Side-chain substitutions in a minibinder for an HNH endonuclease

The target is an HNH endonuclease from Eubacteriales.

Target sequence: MIKKLCSYPGCHKVVEAGVKYCDKHRETDRKKYREYKQRRMRDEQEARRQQFYNSKAWEQFRAAQAAAQLGIDIYEYYTTGRIIDAENYHHIQEITEAWARRLDAANVIGLSEANHRRIHKEYDRSYKAKKKMQKILYEMLERFYREFILTGGI

Starting binder sequence: MSVTELVDFLLELASERLPDFTITLEDNQEAELSGKPKSLLTFRVRDKKGRSVVPRILYEVGEPNPEGYAREKVSKFKKLAEARMRELD

This is the structural model for those sequences.
């Protein structure tokens, strides 16, 4: 039967005709394909995330959270006692982590840009640091709803 | 209505509607939110046994219906205090 070279660029291994790669480059090709599929999945998740943040549903939900939280940075209030503007509405459990909670009022907290960056830096430090910060943020939000008299609520 | 006028009106209304409680203003913290002056008003609502709740409201001078606002907040103070005391009993 006819022999050919492995189809991997620069490889001189000989294979049977009808076989594309030598054993080494067959594994390399399989690894590339796995990496490609993983990257594509991440890209699709990021596209869904971007679409959500541009959606009307998010805009309406965010406006409702801004009203419910009085437009203040809740993290700043409970850490320093200062009352400053919320500039972002942060998903405590990120939507890539828990899609079902993307419109959950218990999962969204108003933050200044500075505190938003501080919290993301803490999330990035370690998995343990992230979970600890999430617990703190949930407790602050629950405390806020307990302590503040909001319009329209019981 | 000024912050002082709102607080005076609210406390008088609260004394009438919550006769079993003593209501006081514990703190007034001024802030600026979105370029507008606001007051964070912290109240203490005490029962006859000395137990209390500490409700907070955020008030802006220029509220279109300040008396209606105050009535709504007093109603919620009453509900909060009654619910908390039932929980402790």
């Amino acid at each position: 039967m006819i022999k050919k070279l492995c189809s991997y660029p620069g490889c001189h291994k000989v294979v049977e005709a009808g076989v594309k790669y030598c054993d080494k480059h067959r594994e390399t090709d399989r690894k590339k394909y796995r990496e490609y599929k993983q990257r594509r999945m991440r890209d699709e998740q990021e596209a869904r995330r971007q679409q959500f943040y541009n959606s009307k549903a998010w805009e309406q939900f965010r406006a409702a959270q801004a009203a419910a939280q009085l437009g203040i940075d809740i993290y700043e209030y409970y850490t320093t006692g200062r009352i400053i503007d919320a500039e972002n509405y942060h998903h405590i459990q990120e939507i890539t982590e828990a899609w079902a909670r993307r419109l959950d009022a218990a999962n969204v907290i108003g933050l200044s840009e500075a505190n938003h960056r501080r919290i993301h830096k803490e999330y990035d430090r370690s998995y343990k640091a992230k979970k600890k910060m999430q617990k703190i943020l949930y407790e602050m939000l629950e405390r806020f709803y307990r302590e503040f008299i909001l319009t329209g609520g019981i | 209505m000024s912050v002082t006028e709102l607080v005076d009106f609210l406390l008088e209304l609260a004394s009438e509607r919550l006769p079993d409680f003593t209501i006081t203003l514990e703190d007034n913290q001024e802030a600026e939110l979105s370029g507008k002056p606001k007051s964070l008003l912290t109240f203490r609502v005490r029962d006859k046994k000395g137990r209390s709740v500490v409700p907070r409201i955020l008030y802006e001078v220029g509220e279109p219906n300040p008396e209606g606002y105050a009535r709504e907040k007093v109603s919620k103070f009453k509900k909060l205090a009654e619910a908390r005391m039932r929980e402790l009993d």

All structures and binding outcomes here are computed predictions, and none has been measured in the laboratory.

The first design changes the binder by p.Glu32Ser + p.Lys76Leu, which appears to compromise predicted binding severely. Glu32, on strand 1, only grazes target Ile83 and Asp85, while Lys76, on helix 2, rests against target Ile149 and hydrogen-bonds to the backbone of Leu150. Leucine cannot make that bond, but the variant has no reliable pose, so the cause stays open. The starting sequence remains the working design.

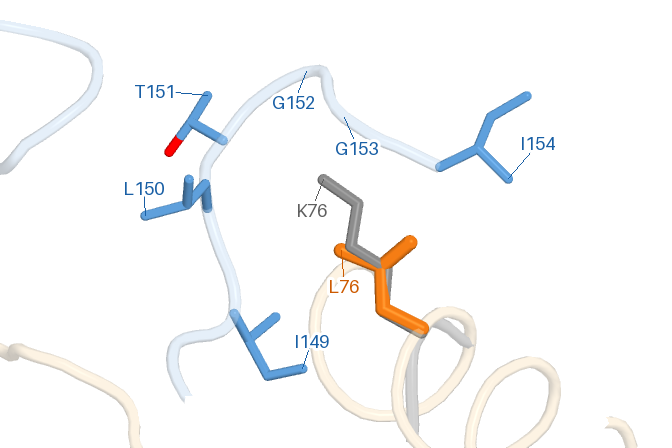
Binder p.Lys76Leu is overlaid on the earlier pose near target Ile149 and Leu150, with the old side chain gray, the new one orange and target residues blue. The close-ups each come from a single predicted structure, whose polar contacts are dashed; a bond that most other predictions lack is treated as absent in the text.

Let's talk about p.Leu58Tyr + p.Glu72Leu. The pair badly hurts predicted binding. Leu58, on strand 3, touches target Leu70, and Glu72, on helix 2, hydrogen-bonds to the backbone of target Gly152. Tyrosine may be too bulky here, but the new complex cannot be modelled with confidence, and neither substitution is kept.

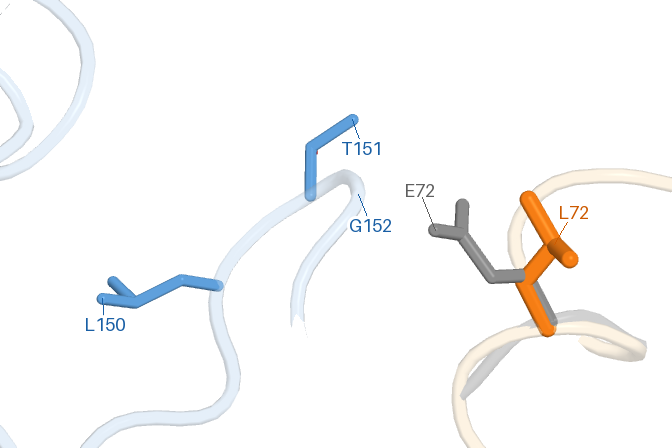
Binder p.Glu72Leu is overlaid on the earlier pose near target Leu150, Thr151 and Gly152.

Our calculations indicate that p.Glu32Val + p.Arg56Phe + p.Phe77Val strongly disfavors complex formation. On strand 3, Arg56 forms a hydrogen bond with target Tyr77 and a salt bridge with Glu147, neither of which phenylalanine can supply. On helix 2, Phe77 leans on target Ile149. The variant sits differently: Val32 meets target Gln60, Phe56 just brushes target Leu70, and Val77 has no lasting partner. It is discarded.

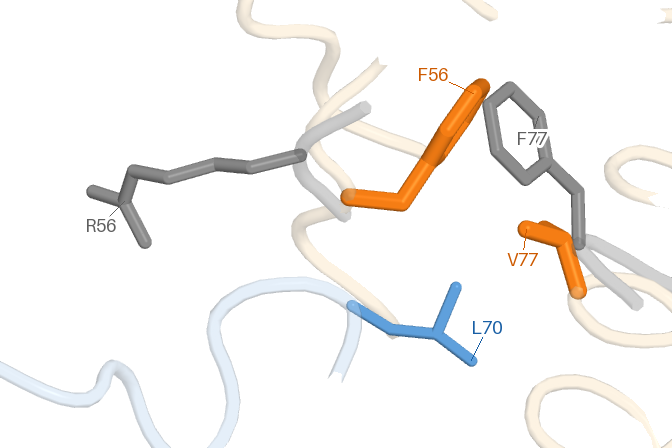
Binder p.Arg56Phe + p.Phe77Val appears near target Leu70, with the old binder overlaid on the new pose.

With p.Leu40Gln + p.Ile57Val in place, the binder is expected to hold the target far more loosely. Leu40, on strand 2, nestles among target Tyr77, Ile83 and Phe148, and Ile57, on strand 3, contacts target Ile149. A polar amide probably suits that hydrophobic patch poorly, and valine has less reach, though no trustworthy pose confirms either idea. The working design stands.

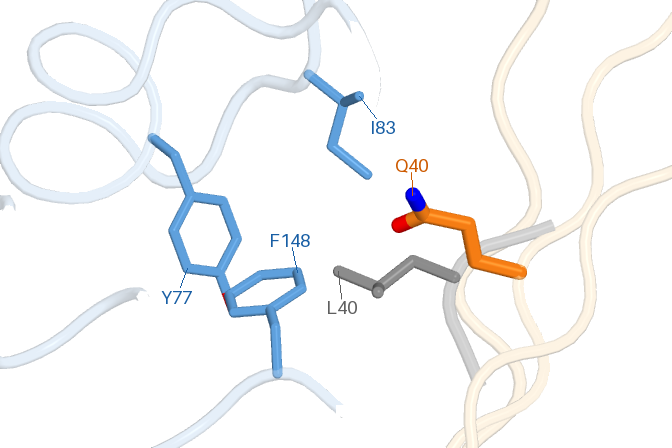
Binder p.Leu40Gln is overlaid on the earlier pose among target Tyr77, Ile83 and Phe148.

Variant p.Leu33Phe + p.Glu72Gln + p.Phe77Ser gives a large loss of predicted affinity. Leu33, on strand 1, fits against target Ile72, Ile83, Ile84 and Asp85, where a ring may be crowded. On helix 2, glutamine removes a charge, and serine removes the ring that covers target Ile149. The variant's placement is uncertain, and all three substitutions are dropped.

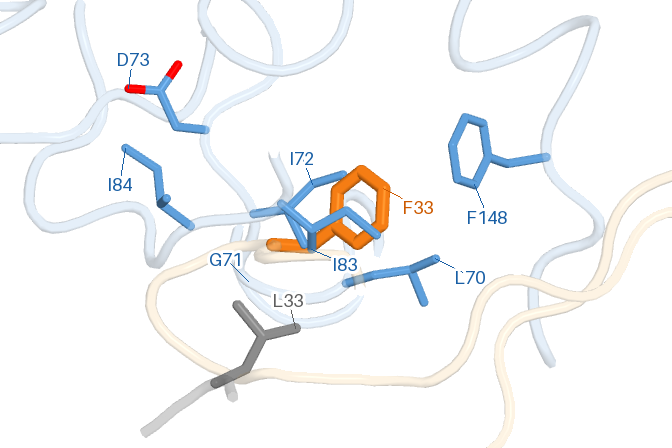
Binder p.Leu33Phe is overlaid on the earlier pose near target Ile72, Ile83 and Ile84.

In the predictions, p.Ala31Asn + p.Arg56Lys + p.Ile57His appears to weaken binding greatly. Ala31, on strand 1, lies against target Ile83, as binder Ile57 does against target Ile149, and both become more polar. Lysine keeps the charge of Arg56 but may not reproduce its hydrogen-bonding geometry. No dependable pose emerges to distinguish these explanations, and the design is set aside.

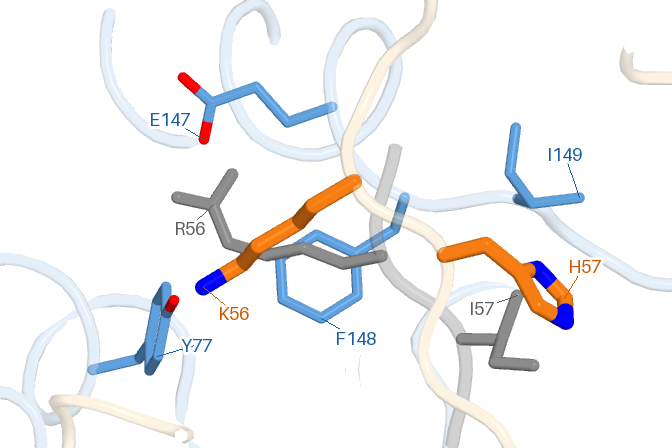
Binder p.Arg56Lys + p.Ile57His is overlaid on the earlier pose near target Tyr77, Glu147, Phe148 and Ile149.

Let's turn to p.Lys76Ala + p.Phe77Leu. It hurts predicted binding severely. Both original side chains touch target Ile149, so shrinking them together plausibly leaves it less well covered. The new contacts cannot be assigned reliably, and we stay with the starting sequence.

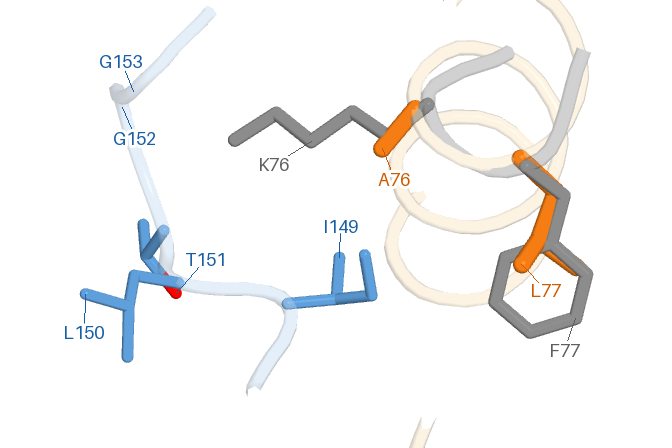
Binder p.Lys76Ala + p.Phe77Leu is overlaid on the earlier pose beside target Ile149 through Gly153.

Our calculations indicate that p.Pro55Leu + p.Tyr69Phe + p.Lys76Leu favors complex formation. Leu55, on strand 3, and Leu76 both contact target Ile149, as their predecessors do, although the hydrogen bond to target Leu150 disappears. Position 69, on helix 2, has no steady target contact before or after. Elsewhere, binder Leu80 now reaches Ile149, and binder Arg56 settles against target Tyr77 while nearing the like-charged Arg143.

A more hydrophobic surround for Ile149 may explain the gain, but no single substitution can claim it. Note that p.Lys76Leu fares poorly when paired with p.Glu32Ser, so its companions matter. This triple variant becomes the working design.

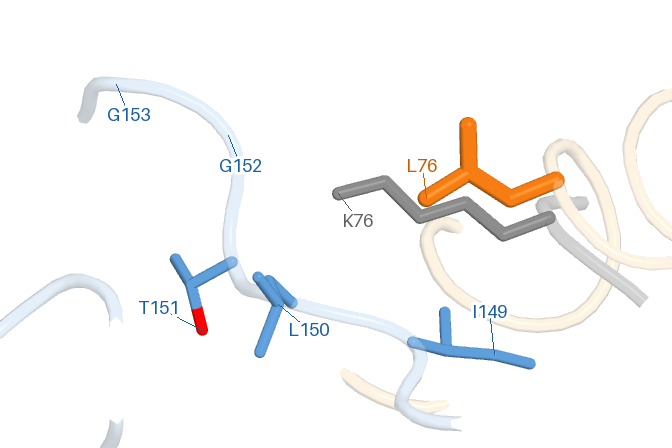
Binder p.Lys76Leu is shown beside target Ile149 through Gly153.

Once p.Val54Asn + p.Leu55Glu + p.Arg84Tyr is introduced, the binder is predicted to bind much more loosely. Val54, on strand 3, presses against target Glu147, whereas asparagine scarcely reaches it. Glu55 still meets target Ile149, and Tyr84, on helix 2, still meets target Arg146. A carboxylate beside hydrophobic Ile149 may be costly even though contact persists. The working design is unchanged.

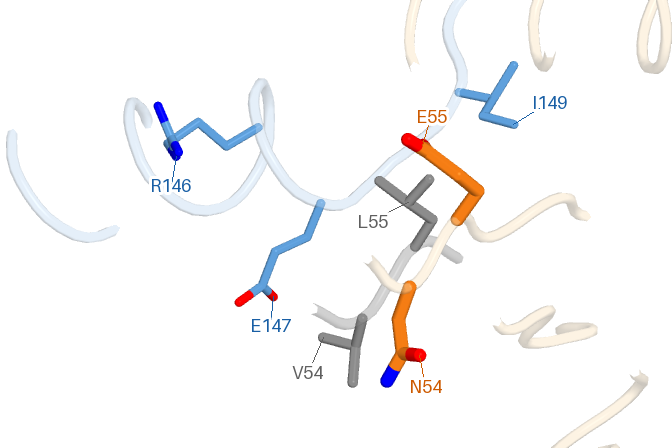
Binder p.Val54Asn + p.Leu55Glu is shown with target Arg146, Glu147 and Ile149.

Variant p.Glu72Leu + p.Lys73Met yields a gain in predicted affinity. In the working design, Glu72 only skims target Thr151 and Gly152, whereas leucine lies against Ile154. Next door on helix 2, Met73 gives up lysine's hydrogen bond to the backbone of target Ile149, keeps the nonpolar contact and adds Thr151. This target loop seems to reward hydrophobic coverage. The earlier loss involving p.Glu72Leu may therefore reflect p.Leu58Tyr or the different background. Both Leu72 and Met73 join the working design.

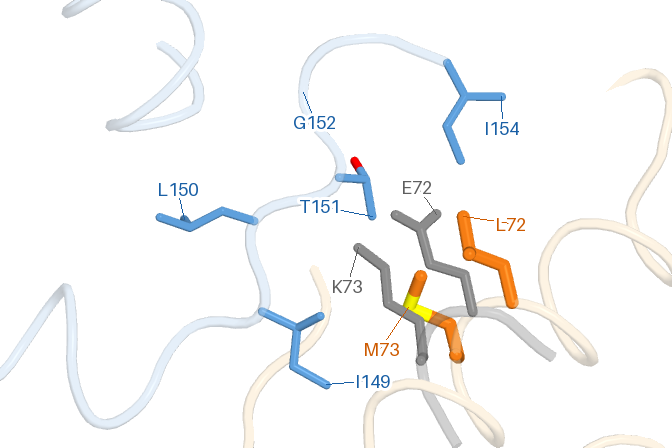
Binder p.Glu72Leu + p.Lys73Met is shown near target Ile149, Thr151 and Ile154.

As modelled, p.Leu33Phe + p.Leu80Ile + p.Glu87Arg appears to compromise binding heavily. The binder changes pose, and Phe33 leaves the target's Ile83 patch for Ala68, Ala105 and Tyr145. On helix 2, position 80 moves from target Ile149 to Leu70, Ile72 and Ile83, while position 87 trades a glancing contact with target Arg146 for equally faint ones around Ile84. Both designs containing Phe33 fare badly, which suggests a preference for leucine without isolating it. Nothing carries forward.

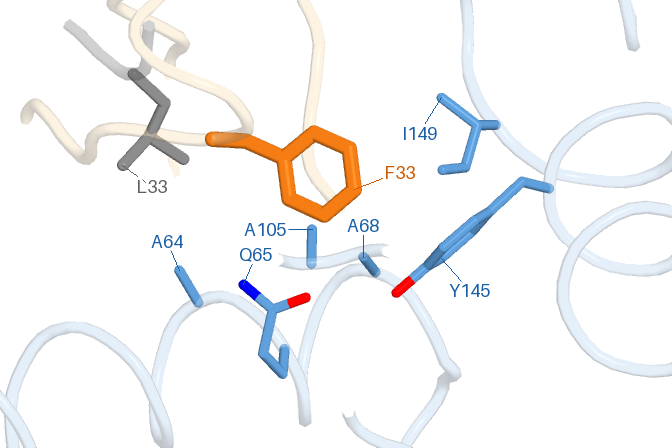
Binder p.Leu33Phe appears near target Ala68, Ala105 and Tyr145, with the old binder overlaid on the new pose.

Let's consider p.Asn28Arg + p.Ser39Ala + p.Glu60Asp. It leaves predicted binding about the same. These positions, on strands 1, 2 and 3 respectively, make no persistent target contact in either form. Binder Gln29 stops resting on target Ile83, at no evident cost. We keep the working design.

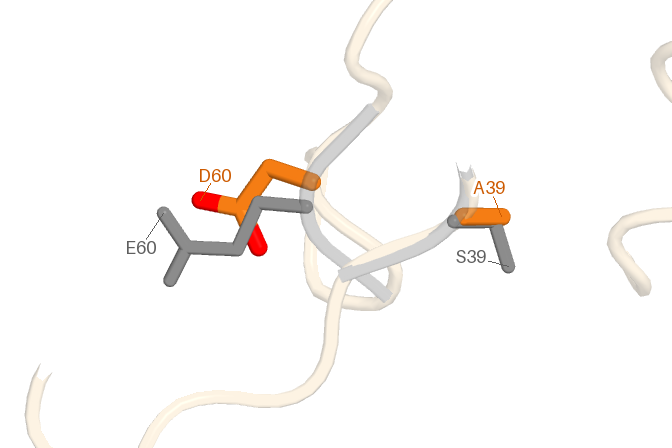
Binder p.Ser39Ala + p.Glu60Asp is shown with no target residue close enough to draw.

Our calculations indicate that p.Ser39Ala + p.Phe77Ile is roughly neutral toward complex formation. Ala39 stays out of the interface, and Ile77 preserves the contact with target Ile149, so an aromatic ring seems unnecessary in this background. Binder Arg56 loses its packing against target Glu147. The pair is not retained.

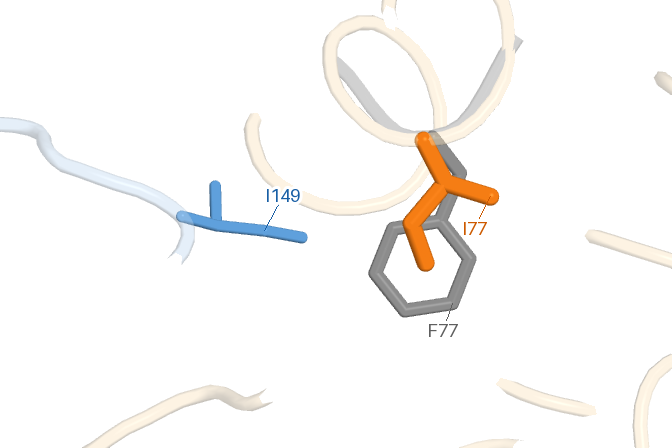
Binder p.Phe77Ile is shown beside target Ile149.

With p.Glu12Arg + p.Phe77Ile in place, the binder is expected to bind much as before. The charge reversal on helix 1 finds no steady target partner. Ile77 again touches target Ile149, and Arg56 again loses its packing against target Glu147. The working design keeps Glu12 and Phe77.

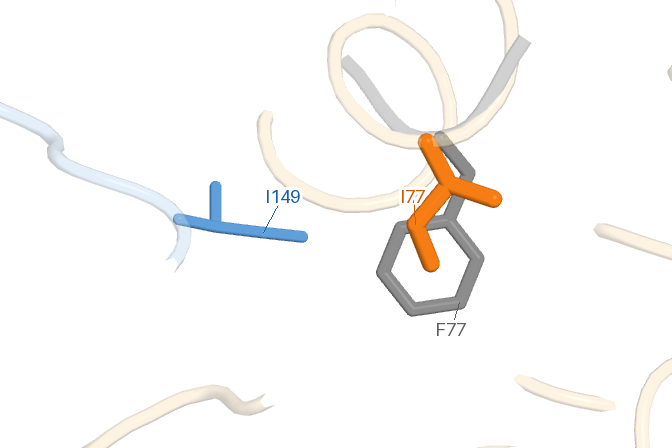
Target Ile149 is drawn next to binder p.Phe77Ile.

Variant p.Gln29Asn + p.Ser34Asn brings a large loss of predicted affinity. On strand 1, Asn29 retains glutamine's contact with target Ile83 and its hydrogen bond to the backbone of Gly81. In the following binder loop, Ser34 bonds to target Asp85 through both backbone and side chain, but Asn34 keeps only the backbone bond. The missing hydroxyl is a likely cause, though it is not tested alone. Both substitutions are dropped.

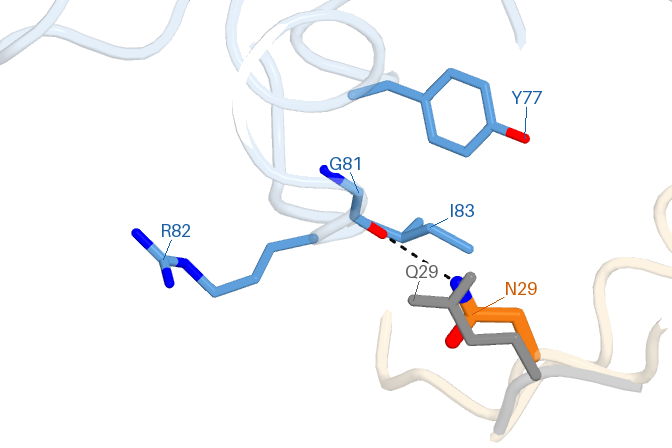
Binder p.Gln29Asn is shown with target Tyr77, Gly81, Arg82 and Ile83.

By computation, p.Ser15Ala + p.Phe21Tyr + p.Glu30Asp appears to be neutral. The positions lie on helix 1, a loop and strand 1, and neither the old nor the new side chains engage the target consistently. The working design stays as it is.

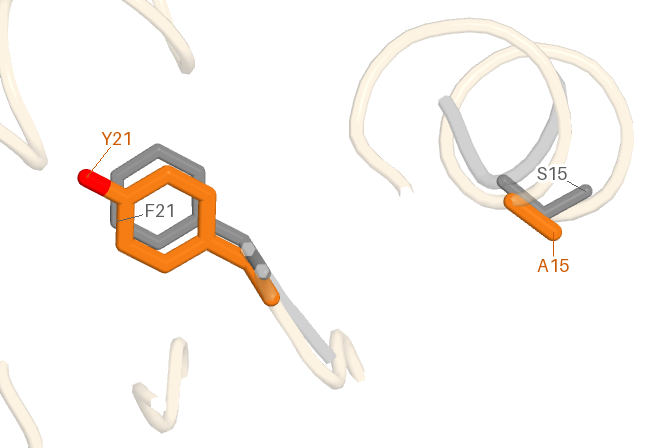
Binder p.Ser15Ala + p.Phe21Tyr is shown with no target residue within drawing range.

The best design overall carries p.Pro55Leu + p.Tyr69Phe + p.Glu72Leu + p.Lys73Met + p.Lys76Leu. It is predicted to bind far better than the starting sequence, with a confidently modelled interface in which Phe69 also contacts target Ile154.

Final binder sequence: MSVTELVDFLLELASERLPDFTITLEDNQEAELSGKPKSLLTFRVRDKKGRSVVLRILYEVGEPNPEGFARLMVSLFKKLAEARMRELD

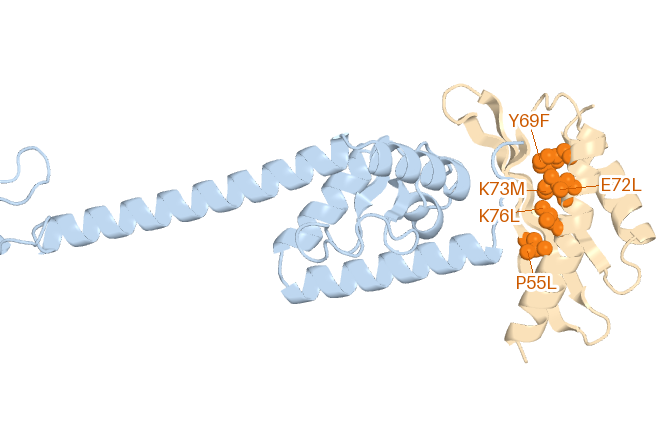
The whole final complex shows the target in pale blue, the binder in pale orange and the side chains that differ from the start as orange spheres.

Against this target, the predictions favor hydrophobic coverage of the loop from Ile149 to Ile154. Binder Leu55, Ile57, Met73, Leu76, Phe77 and Leu80 gather around target Ile149, while binder Phe69 and Leu72 meet target Ile154. Isoleucine serves about as well at binder position 77, and side-chain hydrogen bonds to this loop's backbone seem expendable when nonpolar packing takes their place.

They also favor keeping binder Ala31, Leu33 and Leu40 around target Ile83, and binder Leu58 against target Leu70. The polar binder residues to preserve are Gln29 at target Gly81, Ser34 at target Asp85, and Arg56, whose side chain engages target Tyr77 and Glu147 while its backbone pairs with Glu147 and Ile149.

Because every design combines substitutions, the cautions are inferences. The predictions disfavor polar or charged residues at binder positions 31, 40, 55 and 57, aromatic rings at 33 and 58, small side chains at 77, and replacement of Ser34 or Arg56. Designs that change only positions outside the interface offer no predicted gain.